The surface that the binder covers on FliJ, a flagellar protein from Rhodospirillales, is formed by two helical stretches, one at the start of the chain and one much further along. Both mix hydrophobic side chains with polar and charged ones.

Target sequence: MAEGLATLVRVNEWAVDNKRRELGVLLRELNELVDKLSYLEHEVVVEQDTATNDPEEAGFLYGVYAEGVIQRRQNFDAAIRDKEAEINVARESLNEAYRTLKKFEVIRDNRDAREQKERDHIDQTELNDVGLETHWRYNSKQ

Starting binder, a 68-residue minibinder built on two helices: SEFDLEELRKQVVKNLSVLAQQFRRVASSSGGLSEEGKRKAKRKLPKIRREAREALPELVEEYEEENQ

This is the structural model for those sequences.
Amino acid sequence: MAEGLATLVRVNEWAVDNKRRELGVLLRELNELVDKLSYLEHEVVVEQDTATNDPEEAGFLYGVYAEGVIQRRQNFDAAIRDKEAEINVARESLNEAYRTLKKFEVIRDNRDAREQKERDHIDQTELNDVGLETHWRYNSKQ
Amino acid sequence: SEFDLEELRKQVVKNLSVLAQQFRRVASSSGGLSEEGKRKAKRKLPKIRREAREALPELVEEYEEENQ
Repeated sequence: MAEGLATLVRVNEWAVDNKRRELGVLLRELNELVDKLSYLEHEVVVEQDTATNDPEEAGFLYGVYAEGVIQRRQNFDAAIRDKEAEINVARESLNEAYRTLKKFEVIRDNRDAREQKERDHIDQTELNDVGLETHWRYNSKQ
Repeated sequence: SEFDLEELRKQVVKNLSVLAQQFRRVASSSGGLSEEGKRKAKRKLPKIRREAREALPELVEEYEEENQ
């Protein structure tokens, strides 16, 4: 028989791997949002520099631009906070899957340890039987 | 190592359900497996379910040893 407890461990290992992969996707998405916000902040510096160097129309255009930046920044900040909340939930789910895997590993290891003790007992009984028979035969000839 | 048998059973059922959904997604993907690969995936899931079900007596036995 394939070891049934080993199959249960493998199912839970797969679950851990799946949760790890899901967390990886979310971390990548967070990094993309952070990169986009970083690019926006760089864009703001460039636009501010442009407005300083060309003041005729730059004041009005920068004012319109700056109001858009406030909204874009707020949108990225909200998306980042939402993604961070998703990551926290996914991290907790991964931790739960890992704890469950550990429970099945302990159950498997306990069964394996018990079976090893039983095998060792059988082997020792076989060795003792050989020793008793040899001892009996020796003493009987004397 | 104390464990709750019903909670462990629920986790196995949940994980098998998620695994079944994963196989279904792969089988329906346009860039997924060939028809032979899809058939192999469909066969793999029942085998895993059968092996997990056959392990339930061993799980019950370990629970009873823990609670003697």

All structures and binding effects here come from computation, not from measurement. Each mutant is made from the best design so far, the incumbent, and compared with it. Mutated residues always belong to the binder, and the residues they touch belong to the target.

## Mutant 1

The starting design has no reliable pose on FliJ, so its contacts are unknown. What comes of changing asparagine 15 to tyrosine and alanine 55 to tyrosine, one in each helix?

Predicted binding is weaker. The pose stays uncertain, leaving no contacts to explain why.

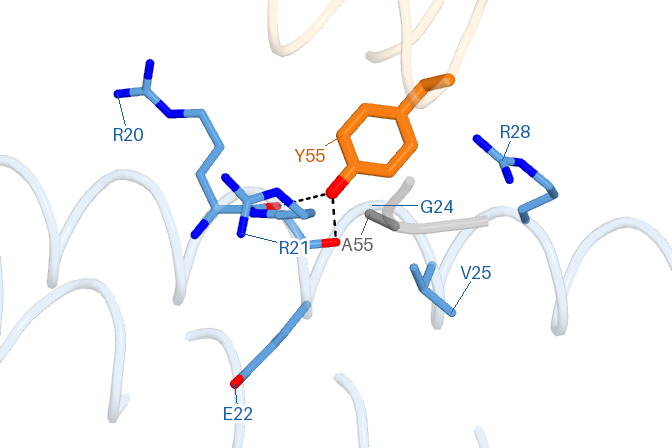
Alanine 55 to tyrosine near target Arg21, Val25 and Arg28, with the old binder overlaid on the new pose, the old side chain gray, the new one orange and target residues blue. Dashes in these pictures mark polar contacts in a single prediction; the description keeps to bonds found in a majority of the models.

## Mutant 2

What about phenylalanine 3 to tyrosine, in the opening loop, with valine 18 to isoleucine, in the first helix?

Computed binding hardly moves. Both mutations are conservative, and no dependable pose emerges.

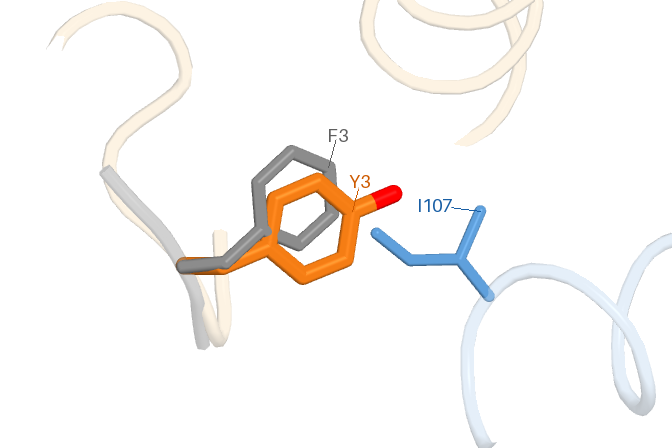
Phenylalanine 3 to tyrosine, beside target Ile107.

## Mutant 3

How does glutamate 62 to glutamine, in the second helix, fare?

It is predicted to impair binding. The amide keeps the shape but drops the negative charge, so that charge may matter, though there is no settled pose to show it.

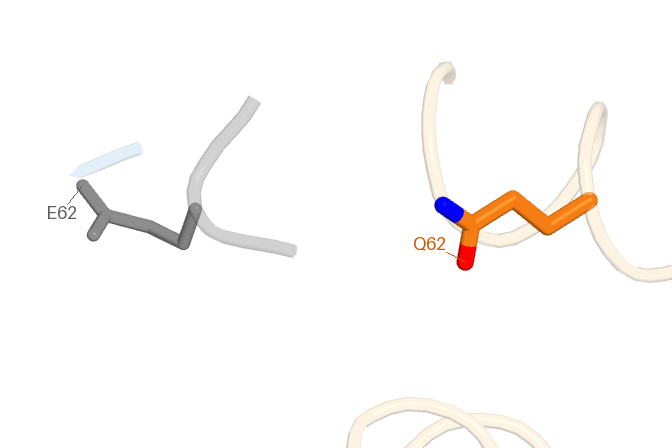
Glutamate 62 to glutamine, with no target residue close enough to draw.

## Mutant 4

What if leucine 16 to asparagine, in the first helix, accompanies glutamate 62 to threonine?

The result is a predicted loss, again without a clear pose. Both new residues favor helices less than the old ones, and either could be responsible.

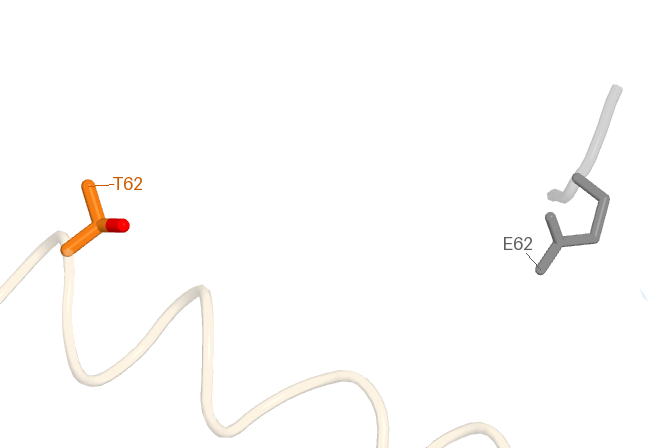
Glutamate 62 to threonine, with no target residue nearby.

## Mutant 5

What follows from glutamine 11 to tryptophan and glutamate 61 to alanine, one in each helix?

Computed binding goes down. The binder's placement is still too uncertain to suggest a reason.

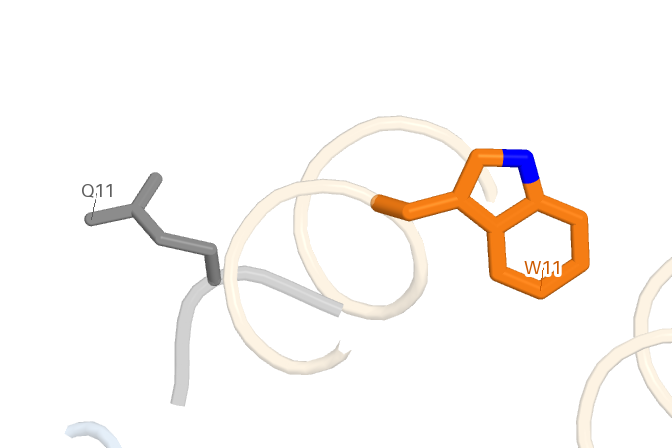
Glutamine 11 to tryptophan, with no target residue in range.

## Mutant 6

How do valine 18 to alanine and leucine 19 to methionine, neighbors in the first helix, affect the design?

Predicted binding is stronger, and this mutant becomes the incumbent. A reliable pose appears, with Ala18 and Met19 both resting against the target's Trp14. A small side chain beside a flexible hydrophobic one may accommodate the broad indole ring, though their contributions cannot be separated.

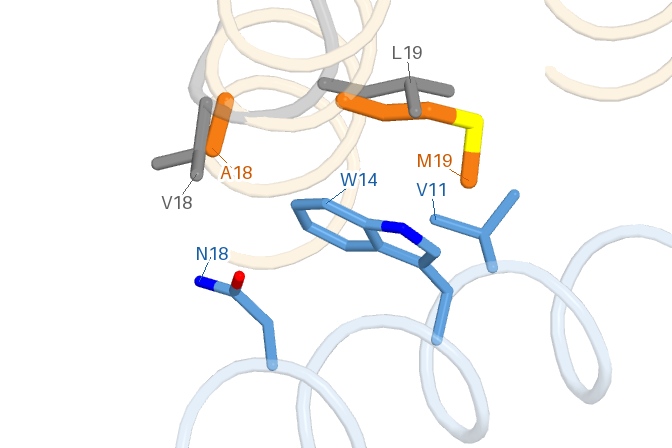
Valine 18 to alanine and leucine 19 to methionine, with target Val11, Trp14 and Asn18.

## Mutant 7

The binder's Ala52, in the second helix, only grazes target Thr7 and Leu8. What does alanine 52 to glycine do?

Computed binding falls sharply, and the pose becomes unreliable. Such faint contacts hardly explain this; glycine may instead destabilize the helix.

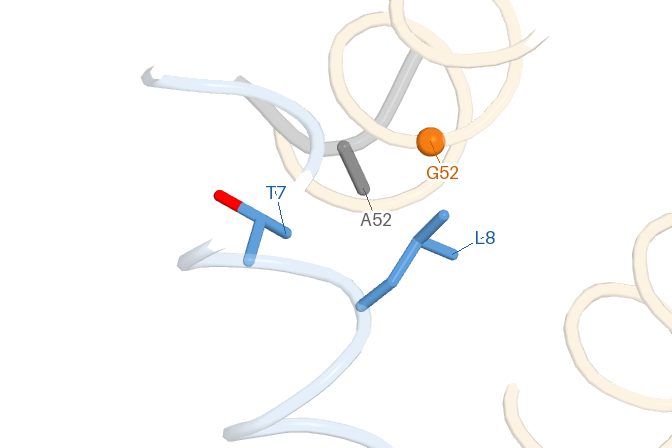
Alanine 52 to glycine, near target Thr7 and Leu8.

## Mutant 8

The binder's Ala18 lies against Trp14, and its Glu65 brushes Arg114. What happens with alanine 18 to valine and glutamate 65 to aspartate?

This mutant is less likely to bind, by the model. Both contacts persist, and binder Phe3 even adds one with Val106, so contacts do not explain the loss. Valine and aspartate are poorer helix formers, which may contribute.

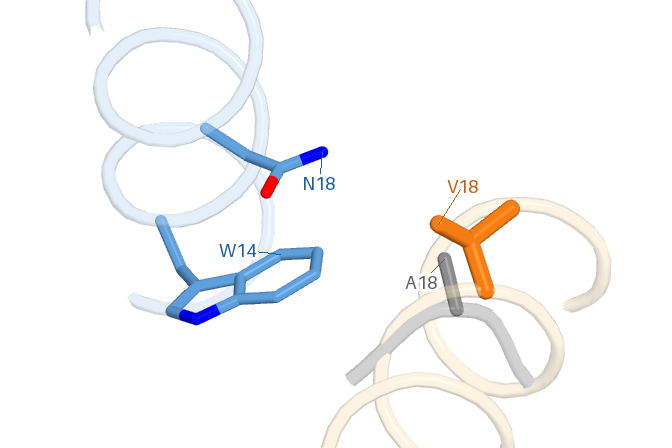
Alanine 18 to valine, with target Trp14 and Asn18.

## Mutant 9

The binder's Phe3 leans on Lys103 and Ile107, while its loop residue Ser29 has no lasting contact. How do phenylalanine 3 to isoleucine and serine 29 to threonine fare?

They bring a predicted loss. Ile3 keeps Ile107 but lets go of Lys103, and Thr29 finds no steady partner. The ring's longer reach may help, but neither mutation is tested alone.

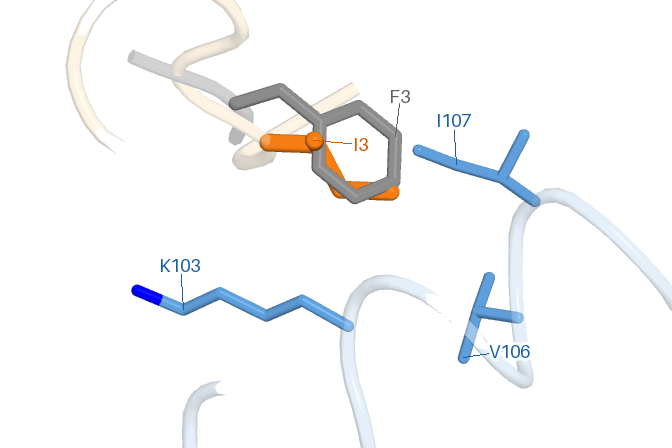
Phenylalanine 3 to isoleucine, with target Lys103, Val106 and Ile107.

## Mutant 10

The binder's Glu62 sits against Ile107 and Arg111 and forms a salt bridge with Arg114. What is the effect of glutamate 62 to arginine?

Predicted binding is far weaker, and no clear pose remains. Reversing the charge probably replaces attraction to the target's arginines with repulsion.

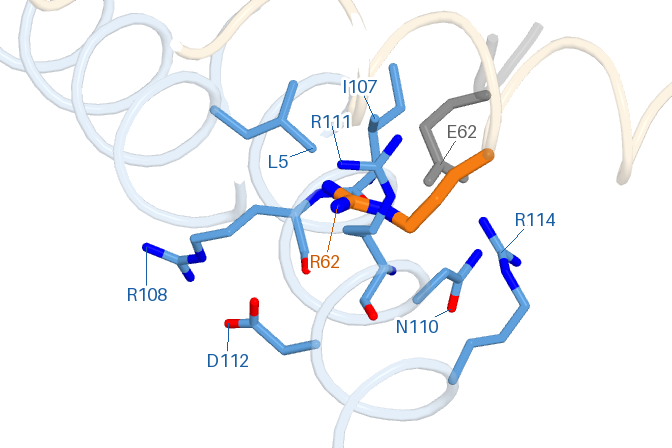
Glutamate 62 to arginine, overlaid on the earlier pose near target Ile107, Arg111 and Arg114.

## Mutant 11

The binder's Glu58, in the second helix, touches Leu5 and forms a salt bridge with Arg111. What does glutamate 58 to isoleucine change?

Computed binding stays about level, so the incumbent stands. Ile58 nestles against both Leu5 and Arg111, and this hydrophobic packing may offset the lost salt bridge.

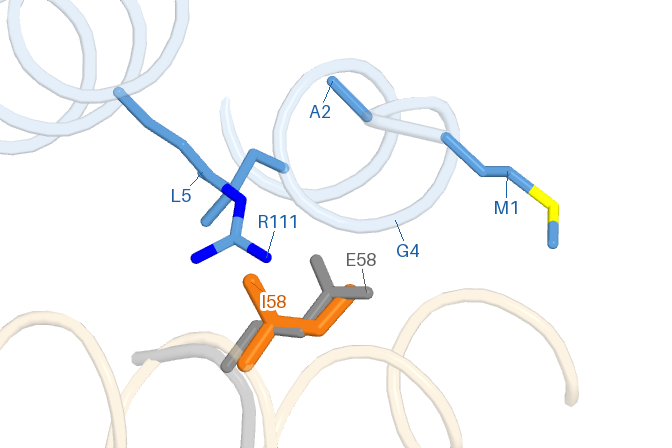
Glutamate 58 to isoleucine, with target Leu5 and Arg111.

## Mutant 12

With binder Ala18 on Trp14 and Glu62 paired with Arg114, what comes of alanine 18 to serine plus glutamate 62 to arginine?

The predicted loss is large, and the pose is no longer dependable. Arg62 does similar damage alone, so little can be learned about Ser18.

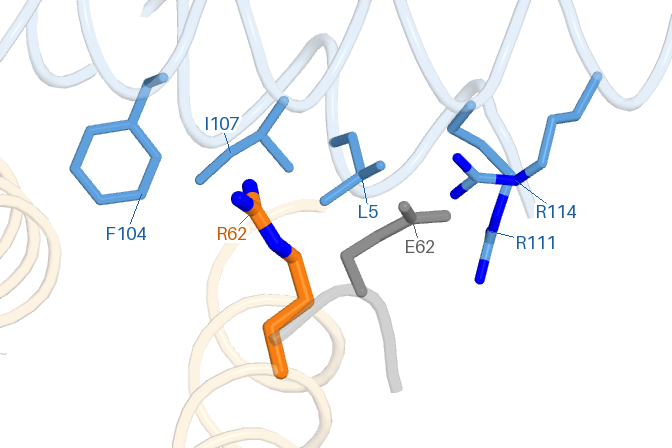
Glutamate 62 to arginine, overlaid on the earlier pose beside target Ile107, Arg111 and Arg114.

## Mutant 13

The binder's Ala55 fits against Gly4 and Leu8, further back along the helix that presents Glu62 to Arg114. How about alanine 55 to lysine with glutamate 62 to lysine?

The pair is predicted to impair binding severely, leaving no settled pose. Lys62 probably repels the arginines, and Lys55 may be too large for its site.

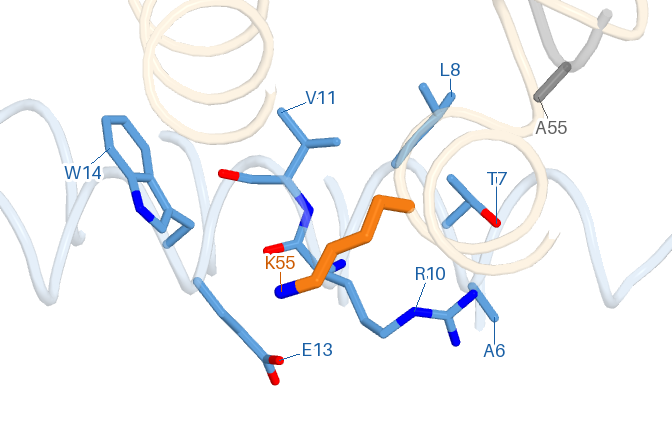
Alanine 55 to lysine, overlaid on the earlier pose near target Thr7, Leu8 and Val11.

## Mutant 14

The binder's Phe3 contacts Lys103 and Ile107, and its Ala55 contacts Gly4 and Leu8. What results from phenylalanine 3 to isoleucine with alanine 55 to glycine?

Predicted binding is essentially unchanged, and neither mutation is kept. Ile3 retains only Ile107, while Gly55 skims Gly4, Leu5 and Leu8. A new hydrogen bond from binder Glu66 to target Asn110 may compensate for the thinner packing.

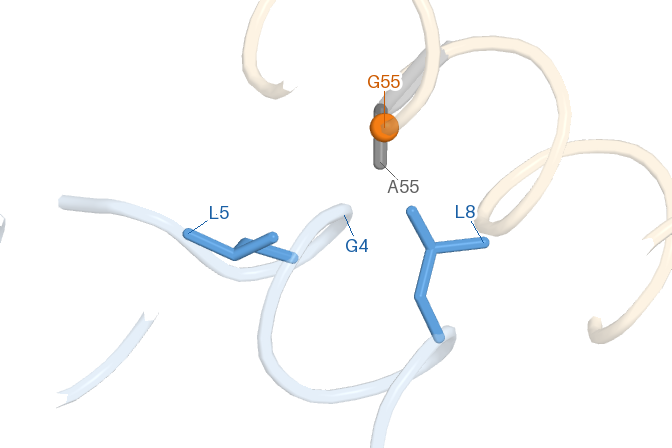
Alanine 55 to glycine, with target Gly4, Leu5 and Leu8.

## Mutant 15

The binder's Leu8, in the first helix, presses on Lys103 and Phe104, and its Glu62 reaches Arg114. What do leucine 8 to glutamine and glutamate 62 to aspartate do?

Computed binding goes down steeply, and the pose becomes uncertain. Gln8 would bring a polar group to a hydrophobic contact, while Asp62 keeps the charge but may fall short of Arg114. Either could account for it.

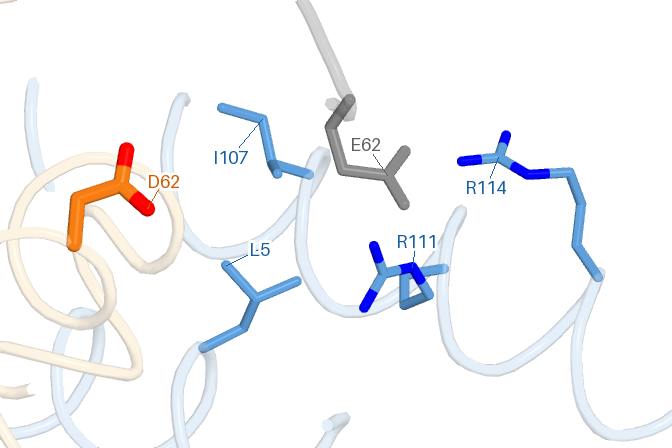
Glutamate 62 to aspartate, overlaid on the earlier pose near target Ile107, Arg111 and Arg114.

## Mutant 16

Binder Ala18 and Met19 share the target's Trp14. What happens with alanine 18 to tyrosine and methionine 19 to isoleucine?

Predicted binding is weaker, with no trustworthy pose. A bulky ring beside a stiffer, branched side chain may fit poorly around the tryptophan.

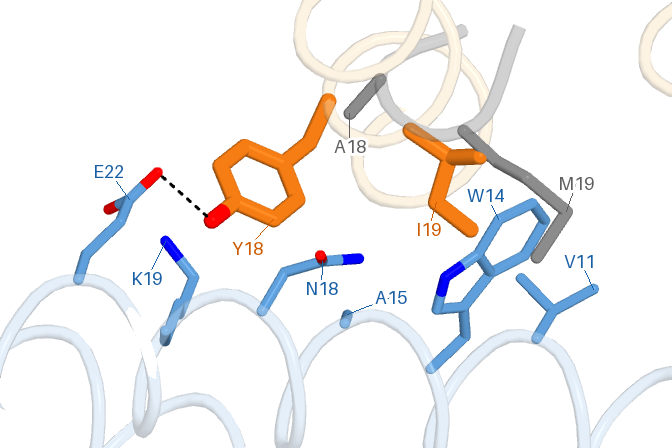
Alanine 18 to tyrosine and methionine 19 to isoleucine, with target Val11, Trp14, Ala15 and Asn18.

## Mutant 17

Neither Leu5 nor Val13, in the binder's first helix, touches FliJ consistently. What about leucine 5 to methionine and valine 13 to tyrosine?

The predicted gain is large, making this the new incumbent. Met5 reaches Ile107, while Tyr13 has no regular target contact. Elsewhere, binder Phe3 adds Val106 and Gln11 hydrogen-bonds to Glu96, although Glu7 nears that same negative residue and Glu62 stops packing against Ile107 and Arg111. Methionine's reach is a plausible cause, but Tyr13 could help by stabilizing the binder.

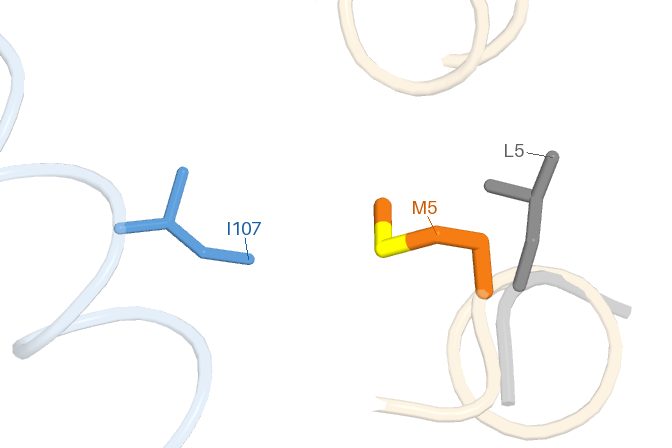
Leucine 5 to methionine, beside target Ile107.

## Mutant 18

The binder's Phe3 now spans Lys103, Val106 and Ile107. How does phenylalanine 3 to glutamine fare?

This mutant is much less likely to bind, by the model. Gln3 holds no steady contact, and the interface shifts. Binder Gln11 loses Glu96, Leu56 loses Leu8 and Glu66 loses its salt bridge with Arg114, while Glu58 picks up Leu5 and Arg111 and Leu59 picks up Leu8. A hydrophobic residue at position 3 seems to anchor this end.

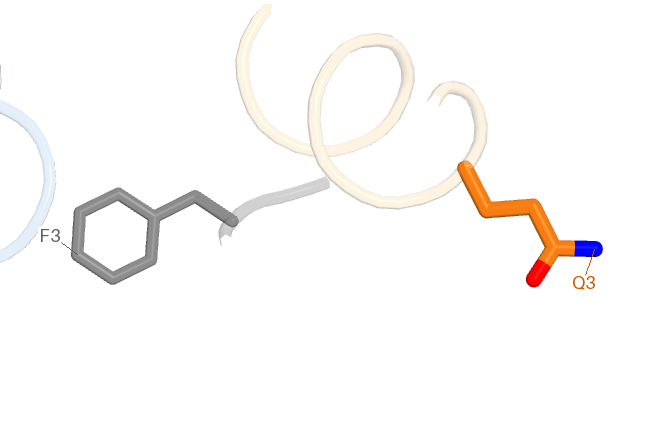
Phenylalanine 3 to glutamine, with no target residue close enough to show.

## Mutant 19

The binder's Leu59, in the second helix, lies against Leu5, Phe104 and Ile107. What does leucine 59 to valine bring?

Computed binding goes up, and the mutation is kept. Val59 retains Leu5 and Ile107 and trades Phe104 for Leu8. In the first helix, binder Leu8 gains Thr100, Gln11 packs against Glu96, and Lys14 forms a salt bridge with Glu96. The smaller side chain may let the binder settle closer.

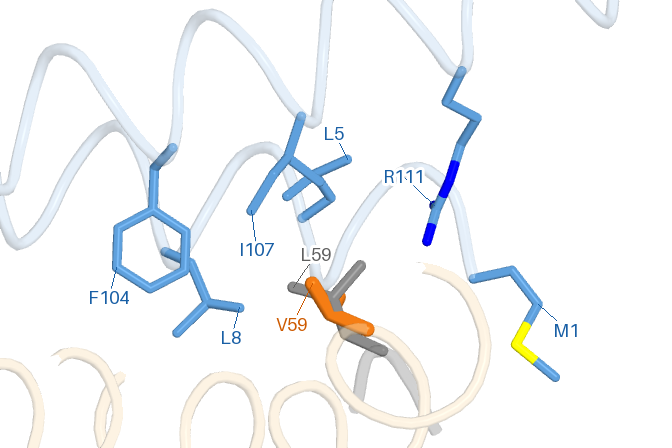
Leucine 59 to valine, with target Leu5, Leu8, Phe104 and Ile107.

## What FliJ wants from a binder

Mutant 19 is the best design overall, with a reliably modelled interface and far stronger predicted binding than the start. It carries Met5, Tyr13, Ala18, Met19 and Val59.

Final sequence: SEFDMEELRKQVYKNLSAMAQQFRRVASSSGGLSEEGKRKAKRKLPKIRREAREALPEVVEEYEEENQ

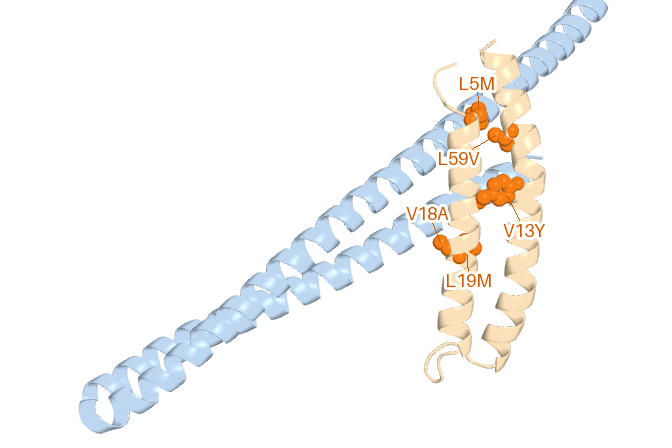
The final complex, with the target pale blue, the binder pale orange and the mutated side chains as orange spheres.

The predictions favor hydrophobic cover for the target's Leu5, Leu8, Phe104 and Ile107. The binder supplies it with Phe3, Met5, Leu8, Val12, Leu56, Tyr63 and a compact Val59, though not all are tested. At target Trp14, they favor a small residue at binder position 18 beside methionine at 19. Position 55, facing target Gly4, appears suited to a small side chain.

Around this core, the predictions favor complementary polar groups: binder Glu62 and Glu66 toward the target's Arg111 and Arg114 patch, and binder Gln11 and Lys14 toward target Glu96. Position 58 accepts either glutamate or isoleucine.

The clearest things to avoid in the binder are positive charge at 62, polar glutamine at 3 and glycine at 52. Bulk at 18 or 55, a polar residue at 8 and a shorter acid at 62 also look unfavorable, but that evidence comes only from paired mutations.